The target is a DUF2141 domain-containing protein from Alphaproteobacteria.

Target sequence: MLRTALIALVLAAGCATAPAQADETATVTVQLTGLQPQGSVMMQVFNSAEGYGSGDQLTARQIPITAASASVSFENVPPGQYAIRLFHDVNGNGQLDTNPFGIPTEPFAFSNNARGRFGPASWEDAVFTVTAGPNVHQITIPGSN

Starting minibinder: MLYDSDEDEVDAMFARMWFASEEELEEILREYGGDEEFKRGRPKLEVIREFYEEYYDVFLERLRRRRAAA

Predicted complex (target, then binder):
Amino acid sequence: MLRTALIALVLAAGCATAPAQADETATVTVQLTGLQPQGSVMMQVFNSAEGYGSGDQLTARQIPITAASASVSFENVPPGQYAIRLFHDVNGNGQLDTNPFGIPTEPFAFSNNARGRFGPASWEDAVFTVTAGPNVHQITIPGSN
Amino acid sequence: MLYDSDEDEVDAMFARMWFASEEELEEILREYGGDEEFKRGRPKLEVIREFYEEYYDVFLERLRRRRAAA
């Protein structure tokens, strides 16, 4: 009877060294290329599939664009899964401009350079993983060529 | 140079609904009854994708017809 308890003790001893990682954070640097040097990029960041689907952003940035490329960093980011959507507000009116048919005339993009073959990019195509330490994510703005 | 085809333009029309304000999205959807689904708290992206599936061919035909007339 006490011998059965010793087997359980052996199993507990095998768990004595819990994998304890300190509260590590990430730095995420988003590199944008293909920009017209005008206006601002309006960037939204999502940290869950549910928030992405509902439009409930974690955070947002307005990045003034003065060159064909720009870089923005997010510090102290918890490791996890994220997605980004953005548009380039070229004329500075705060909106994604369209022609009379409702077709956007200003560029937009998603993380992973995801393209919505059937409308907006899905979470599955846009999601990327952030790990502790430095992370770099590149997004090419369409229309650069 | 934003779009390579009529199909890409129509895809972008529906992708733009994702960026619209709630008020603008409601206006876009109201003609087709989709604003009721949105107001009932269904995920925005789900409502847009269902709208896309239902109306893609209609919008593609309208775009092509307007181009042929120009």

Every structure and effect here is computed rather than measured, by comparing how a prediction model rates each interface.

## Mutant 1

With W18A/L45D/Y52A, predicted affinity increases sharply, giving a new running best. The binder's Trp18 spanned the target's Tyr52, Arg85, Phe110 and Pro120; alanine keeps only Pro120. The binder's Asp45 gains a salt bridge to Arg85, and its Ala52 still touches target Phe118 but loses tyrosine's backbone hydrogen bond. Elsewhere, binder Asp8 pairs with target Arg115. Less bulk and better charge matching plausibly work together.

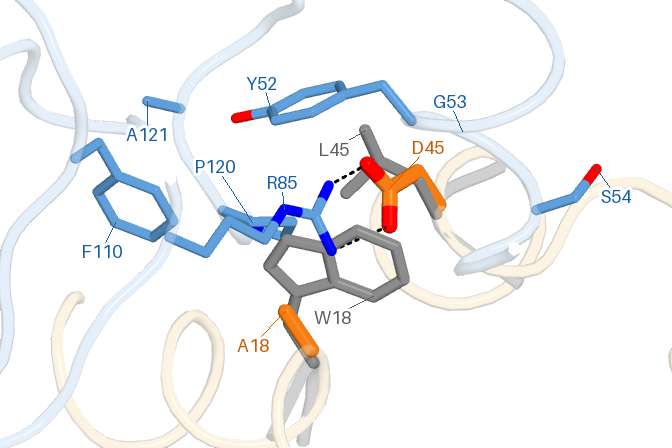
W18A and L45D near target Gly53, Arg85 and Pro120, with old side chains gray, new ones orange and target residues blue. In every panel, a dashed line is a polar contact in that particular model; some don't hold up in repeat predictions, and the text doesn't count them.

## Mutant 2

F19I/Y56S makes predicted affinity much lower. The binder's Phe19 lay against target Arg85, Leu86, Phe87, Leu96, Phe108 and Phe110. Isoleucine retains only Phe87 and Phe108 of these, probably underfilling a hydrophobic pocket. Binder Ser56 still reaches target Phe118, with less surface to offer.

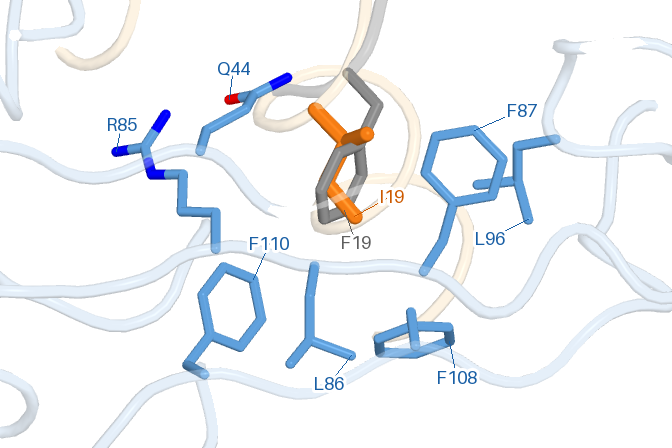
F19I among target Phe87, Leu96, Phe108 and Phe110.

## Mutant 3

K44L/I48D/Y56Q is far less likely to bind, by the model. All three binder positions lose their hold: 44 on target Gly53 and Ser54, 48 on Pro120, and 56 on Phe118. Aspartate is a poor partner for a nonpolar proline ring, which may contribute.

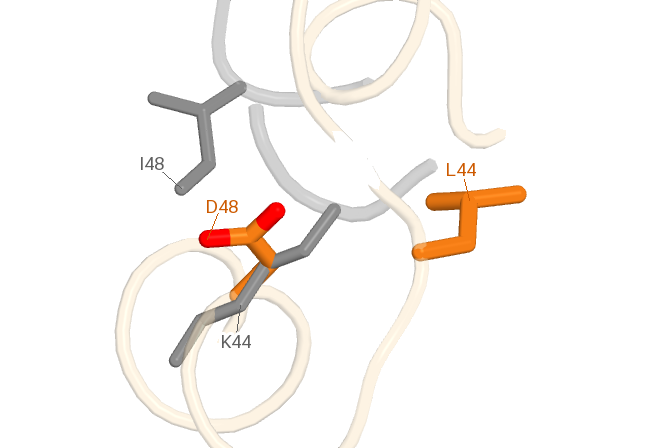
K44L and I48D, with the old binder laid onto the new pose.

## Mutant 4

For L2S/A15L/I48T, predicted affinity decreases steeply, and the binder docks differently. Its smaller, polar Ser2 and Thr48 give up target Pro107 and Pro120, respectively. Its Leu15 reaches beyond Phe108 to Arg85 and Phe110, but the changed pose makes the edits hard to disentangle.

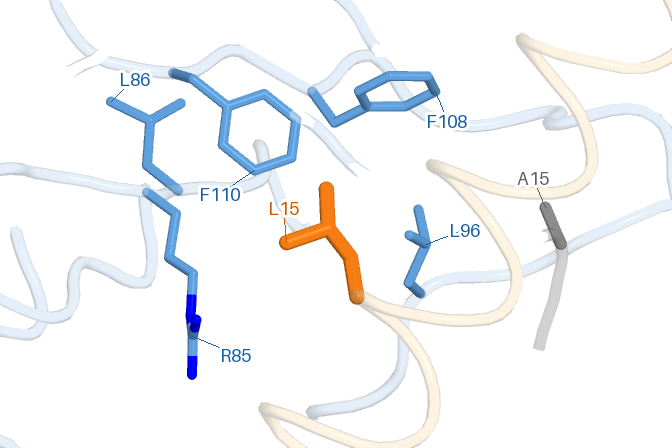
A15L near target Arg85, Phe108 and Phe110, with the old binder laid onto the new pose.

## Mutant 5

D11H/R16H/A52P gives far lower predicted affinity and a shifted pose. Binder His11 meets target Gln57 instead of the Arg117 loop, His16 loses arginine's contact with target Pro104, and Pro52 leaves target Phe118. Proline may also distort the binder's fourth helix.

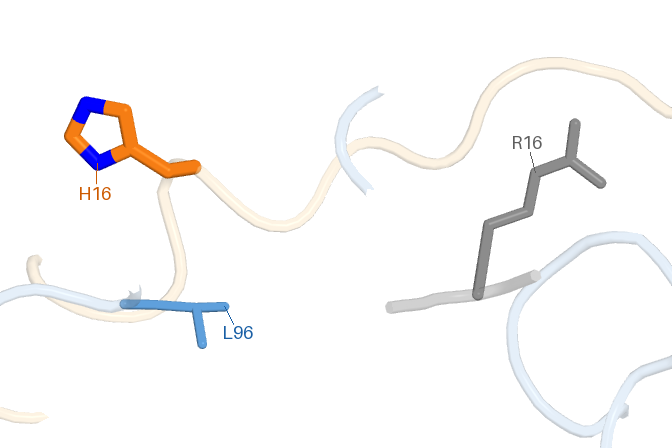
R16H near target Leu96, with the old binder laid onto the new pose.

## Mutant 6

M1S/D11E increases predicted affinity and becomes the running best. The binder's Asp11 only grazed target Arg117, whereas glutamate, a methylene longer, lies against it and forms a salt bridge. That is the likelier cause, since binder residue 1 merely brushes the target's tail either way.

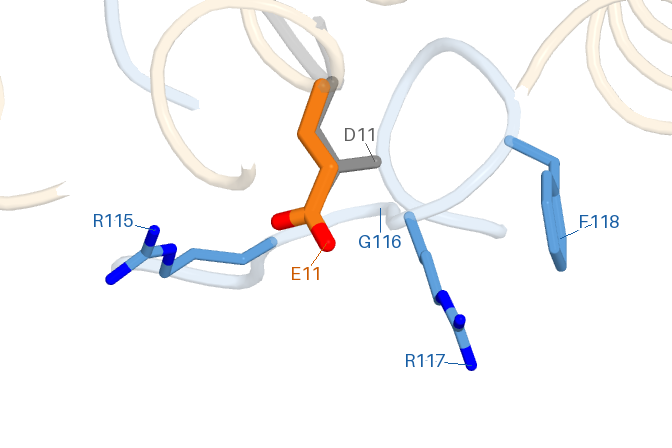
D11E beside target Arg115, Arg117 and Phe118.

## Mutant 7

With S1D/A15F/F19M, predicted affinity falls a long way. The binder's Phe15 takes over much of the pocket Phe19 occupied, while Met19 retreats to target Gln44, Arg85 and Phe87. Binder Asp45 loses its Arg85 salt bridge, and Asp1 makes no lasting contact. Relocating the ring apparently disturbs the surrounding fit.

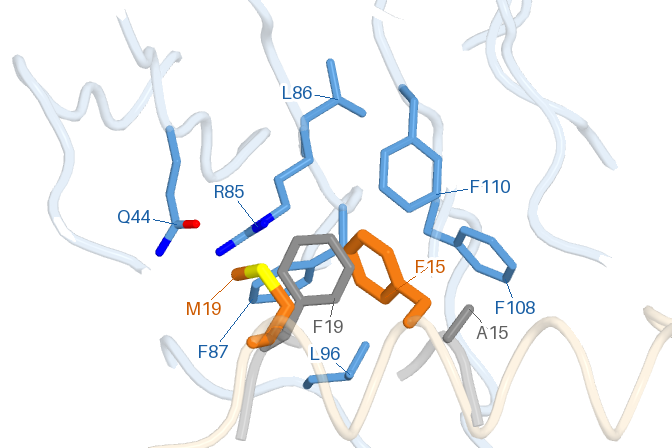
F19M and A15F near target Phe87, Leu96 and Phe108.

## Mutant 8

D6P/E53R leaves predicted affinity essentially unchanged, so neither edit is kept. Binder position 6 stays off the interface, and 53 touches target Phe118 with either charge, suggesting that charge matters little there.

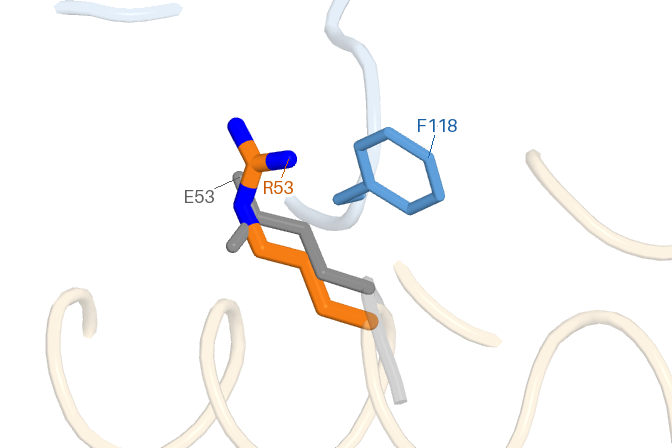
E53R beside target Phe118.

## Mutant 9

E53Y/L63N is about as likely to bind as the running best, by the model, and is set aside. Binder Tyr53 meets target Phe118 just as glutamate did, while position 63 skims target Ile103 before and after.

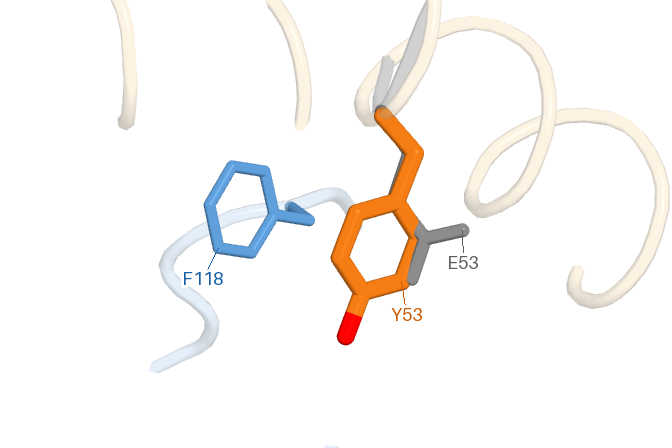
E53Y next to target Phe118.

## Mutant 10

Predicted affinity is much lower with L2I/A15L/F19W. Binder Ile2 trades target Thr105, Glu106 and Pro107 for Gly143. Yet Leu15 extends to target Gly119 and Pro120, and Trp19 keeps the pocket contacts while adding a hydrogen bond to Gln44. Crowding is possible, but the contacts alone don't explain so large a drop.

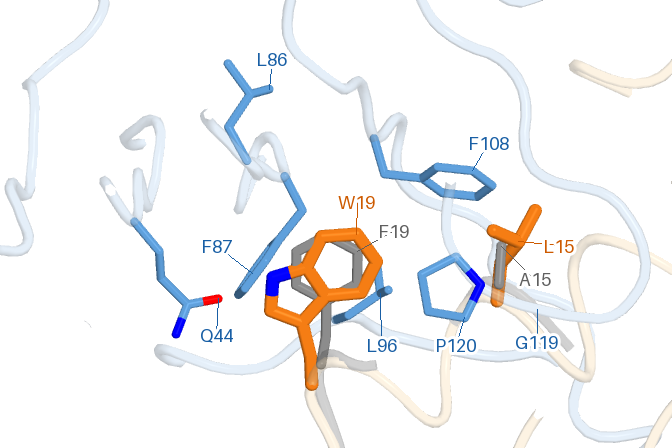
F19W and A15L near target Gln44, Phe87, Phe108 and Pro120.

## Mutant 11

S1T/R49K/R66I makes no real difference to predicted affinity and is not adopted. Binder positions 1 and 49 remain marginal contacts. Binder Ile66 rests against target Phe101 as arginine did, so a positive charge seems unnecessary there.

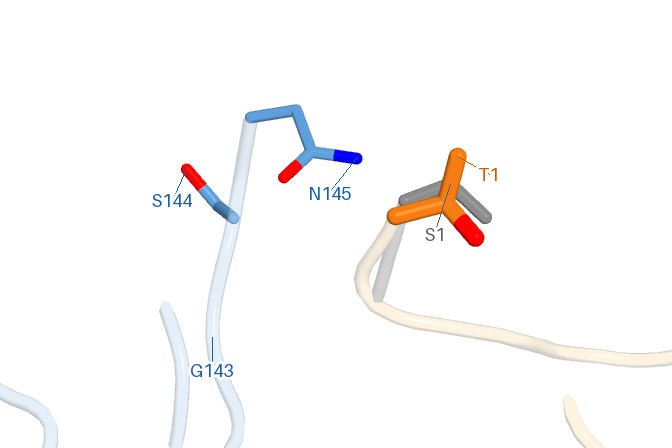
S1T by target Gly143, Ser144 and Asn145.

## Mutant 12

R16A/G34M/A70Q has higher predicted affinity and takes over as the running best. The binder's Arg16 touched target Leu96, Thr98 and Pro104; alanine sits against Pro104 and Phe108, perhaps suiting this largely nonpolar patch better. Binder Glu11 gains a hydrogen bond to the target's Phe118 backbone. Met34 and Gln70 lie off the interface, although replacing glycine could steady the binder's third helix.

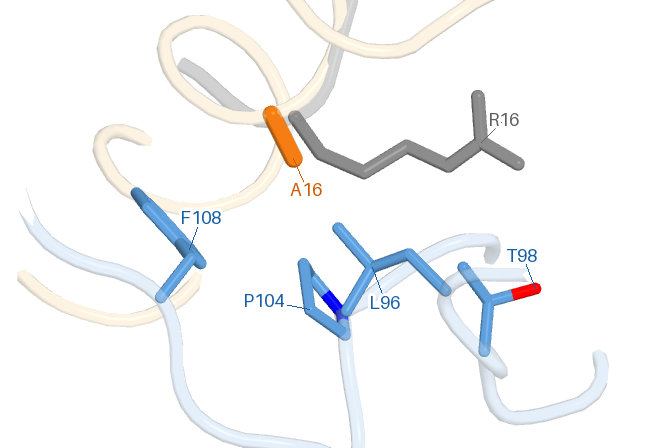
R16A among target Leu96, Thr98, Pro104 and Phe108.

## Mutant 13

Y3W/M13T/F19W is much less likely to bind, by the model, which cannot place it reliably. The edits replace binder Tyr3, which hydrogen-bonded to the target's Pro104 backbone, Met13 beside target Gly102, and the pocket-filling Phe19. The tryptophans may be too large, but there are no trustworthy new contacts to check.

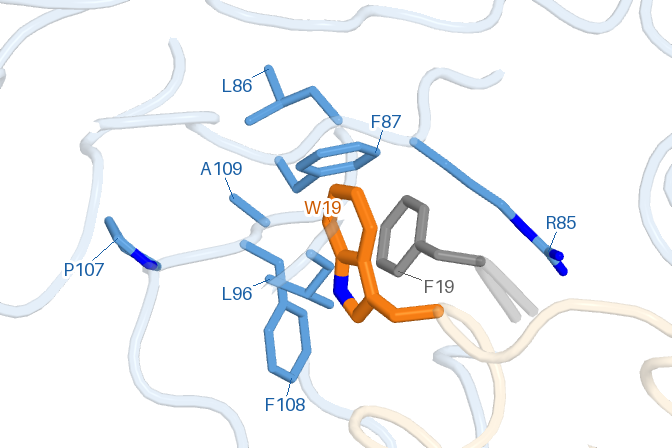
F19W near target Phe87, Leu96 and Phe108, with the mutant laid onto the earlier pose.

## Mutant 14

Y3M/F14L/L63V decreases predicted affinity greatly. Binder Met3 loses tyrosine's contacts with target Ile103 and Pro104, hydrogen bond included, and neighbouring Leu2 lets go too. Binder Val63 no longer reaches target Phe101 or Ile103, while position 14 stays peripheral. The binder's N-terminal loop seems to lose its anchor.

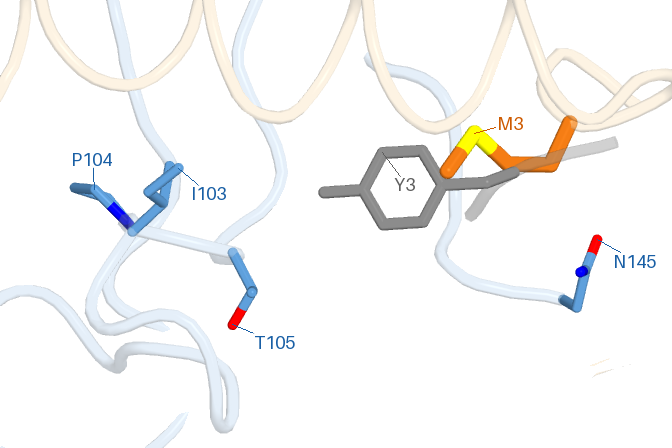
Y3M near target Ile103, Pro104 and Thr105.

## Mutant 15

With D8N/A18W, predicted affinity is far lower. Binder Asn8 reduces the salt bridge with target Arg115 to a hydrogen bond. The restored Trp18 regains target Tyr52 and Phe110, but binder Asp45 loses its salt bridge to Arg85. The large ring may obstruct that pairing, consistent with mutant 1.

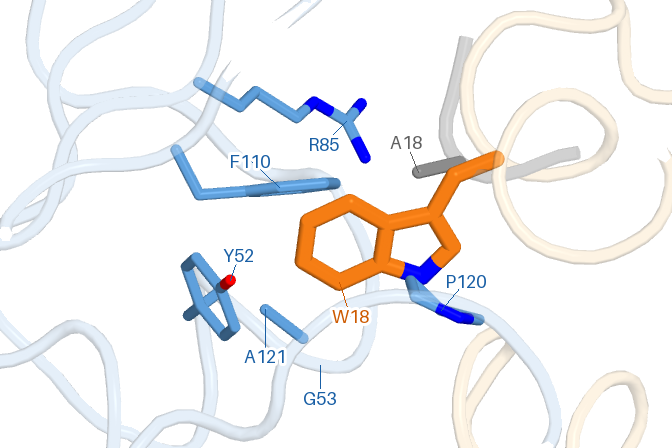
A18W among target Tyr52, Arg85, Phe110 and Pro120.

## Mutant 16

Predicted affinity holds level with M13Q/R66F, and the running best stays. Binder Gln13 keeps target Gly102, adds Ile103 and hydrogen-bonds to the Phe101 backbone, while binder Phe66 has only a glancing contact with Phe101. Gain and loss may cancel.

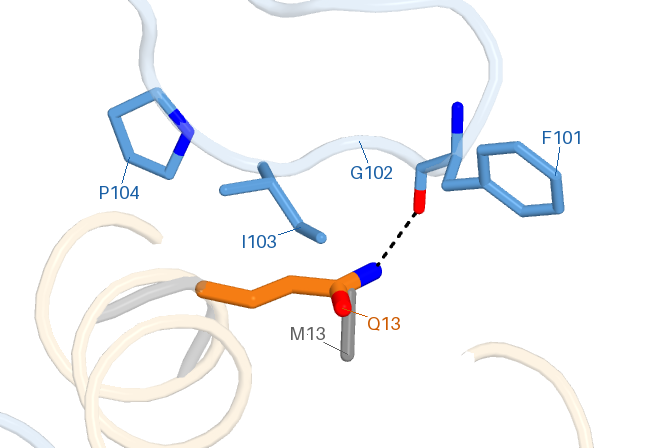
M13Q alongside target Phe101, Gly102 and Ile103.

## Mutant 17

F19R/R49K/A52L is far less likely to bind, by the model, and no dependable complex emerges. Binder Arg19 would put a positive charge in the hydrophobic pocket beside target Arg85, making it the main suspect. R49K was tolerated in mutant 11, but Leu52 could crowd target Phe118.

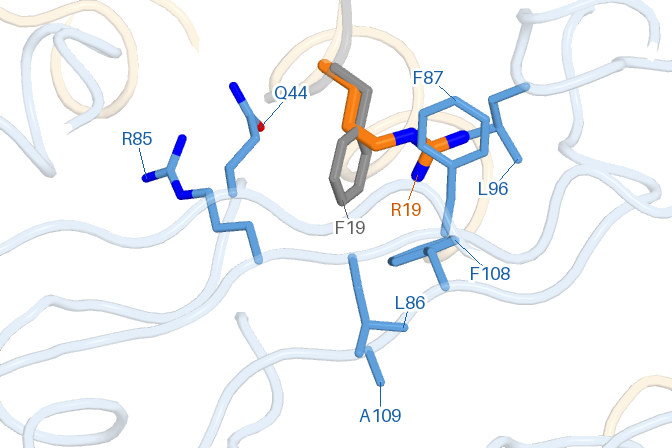
F19R near target Arg85, Phe87 and Phe108, with the mutant laid onto the earlier pose.

## What the predictions favor

The overall best is mutant 12, carrying M1S/D11E/R16A/W18A/G34M/L45D/Y52A/A70Q, with a confidently modelled interface and much higher predicted affinity than the start.

Final sequence: SLYDSDEDEVEAMFAAMAFASEEELEEILREYGMDEEFKRGRPKDEVIREFAEEYYDVFLERLRRRRAAQ

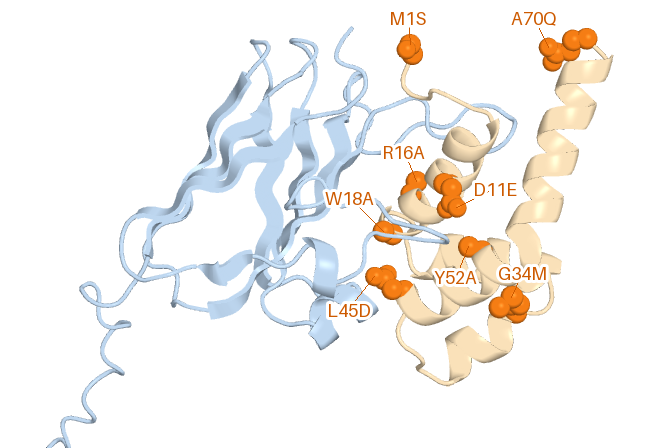
The final complex, with the target pale blue, the binder pale orange and side chains that differ from the start as orange spheres.

Since edits always came in groups, each preference is an inference. The predictions favor phenylalanine at binder position 19, in the pocket around target Phe87, Leu96 and Phe108, with alanines nearby at 15, 16 and 18. They favor acidic side chains facing the target's arginines: Asp8 to Arg115, Glu11 to Arg117 and Asp45 to Arg85.

Around that core, the binder's Leu2 and Tyr3 hold the target's Ile103 to Pro107 loop, Lys44 and Asp45 make backbone hydrogen bonds to target Gly53, Ile48 covers target Pro120, and Ala52 and Tyr56 meet target Phe118. Binder positions 1, 53 and 66 appear tolerant.

The changes to avoid are replacing the binder's Phe19 or Tyr3, adding bulk at 15 or 18, putting polar residues at 48 or proline at 52, and removing the acids that pair with the target's arginines.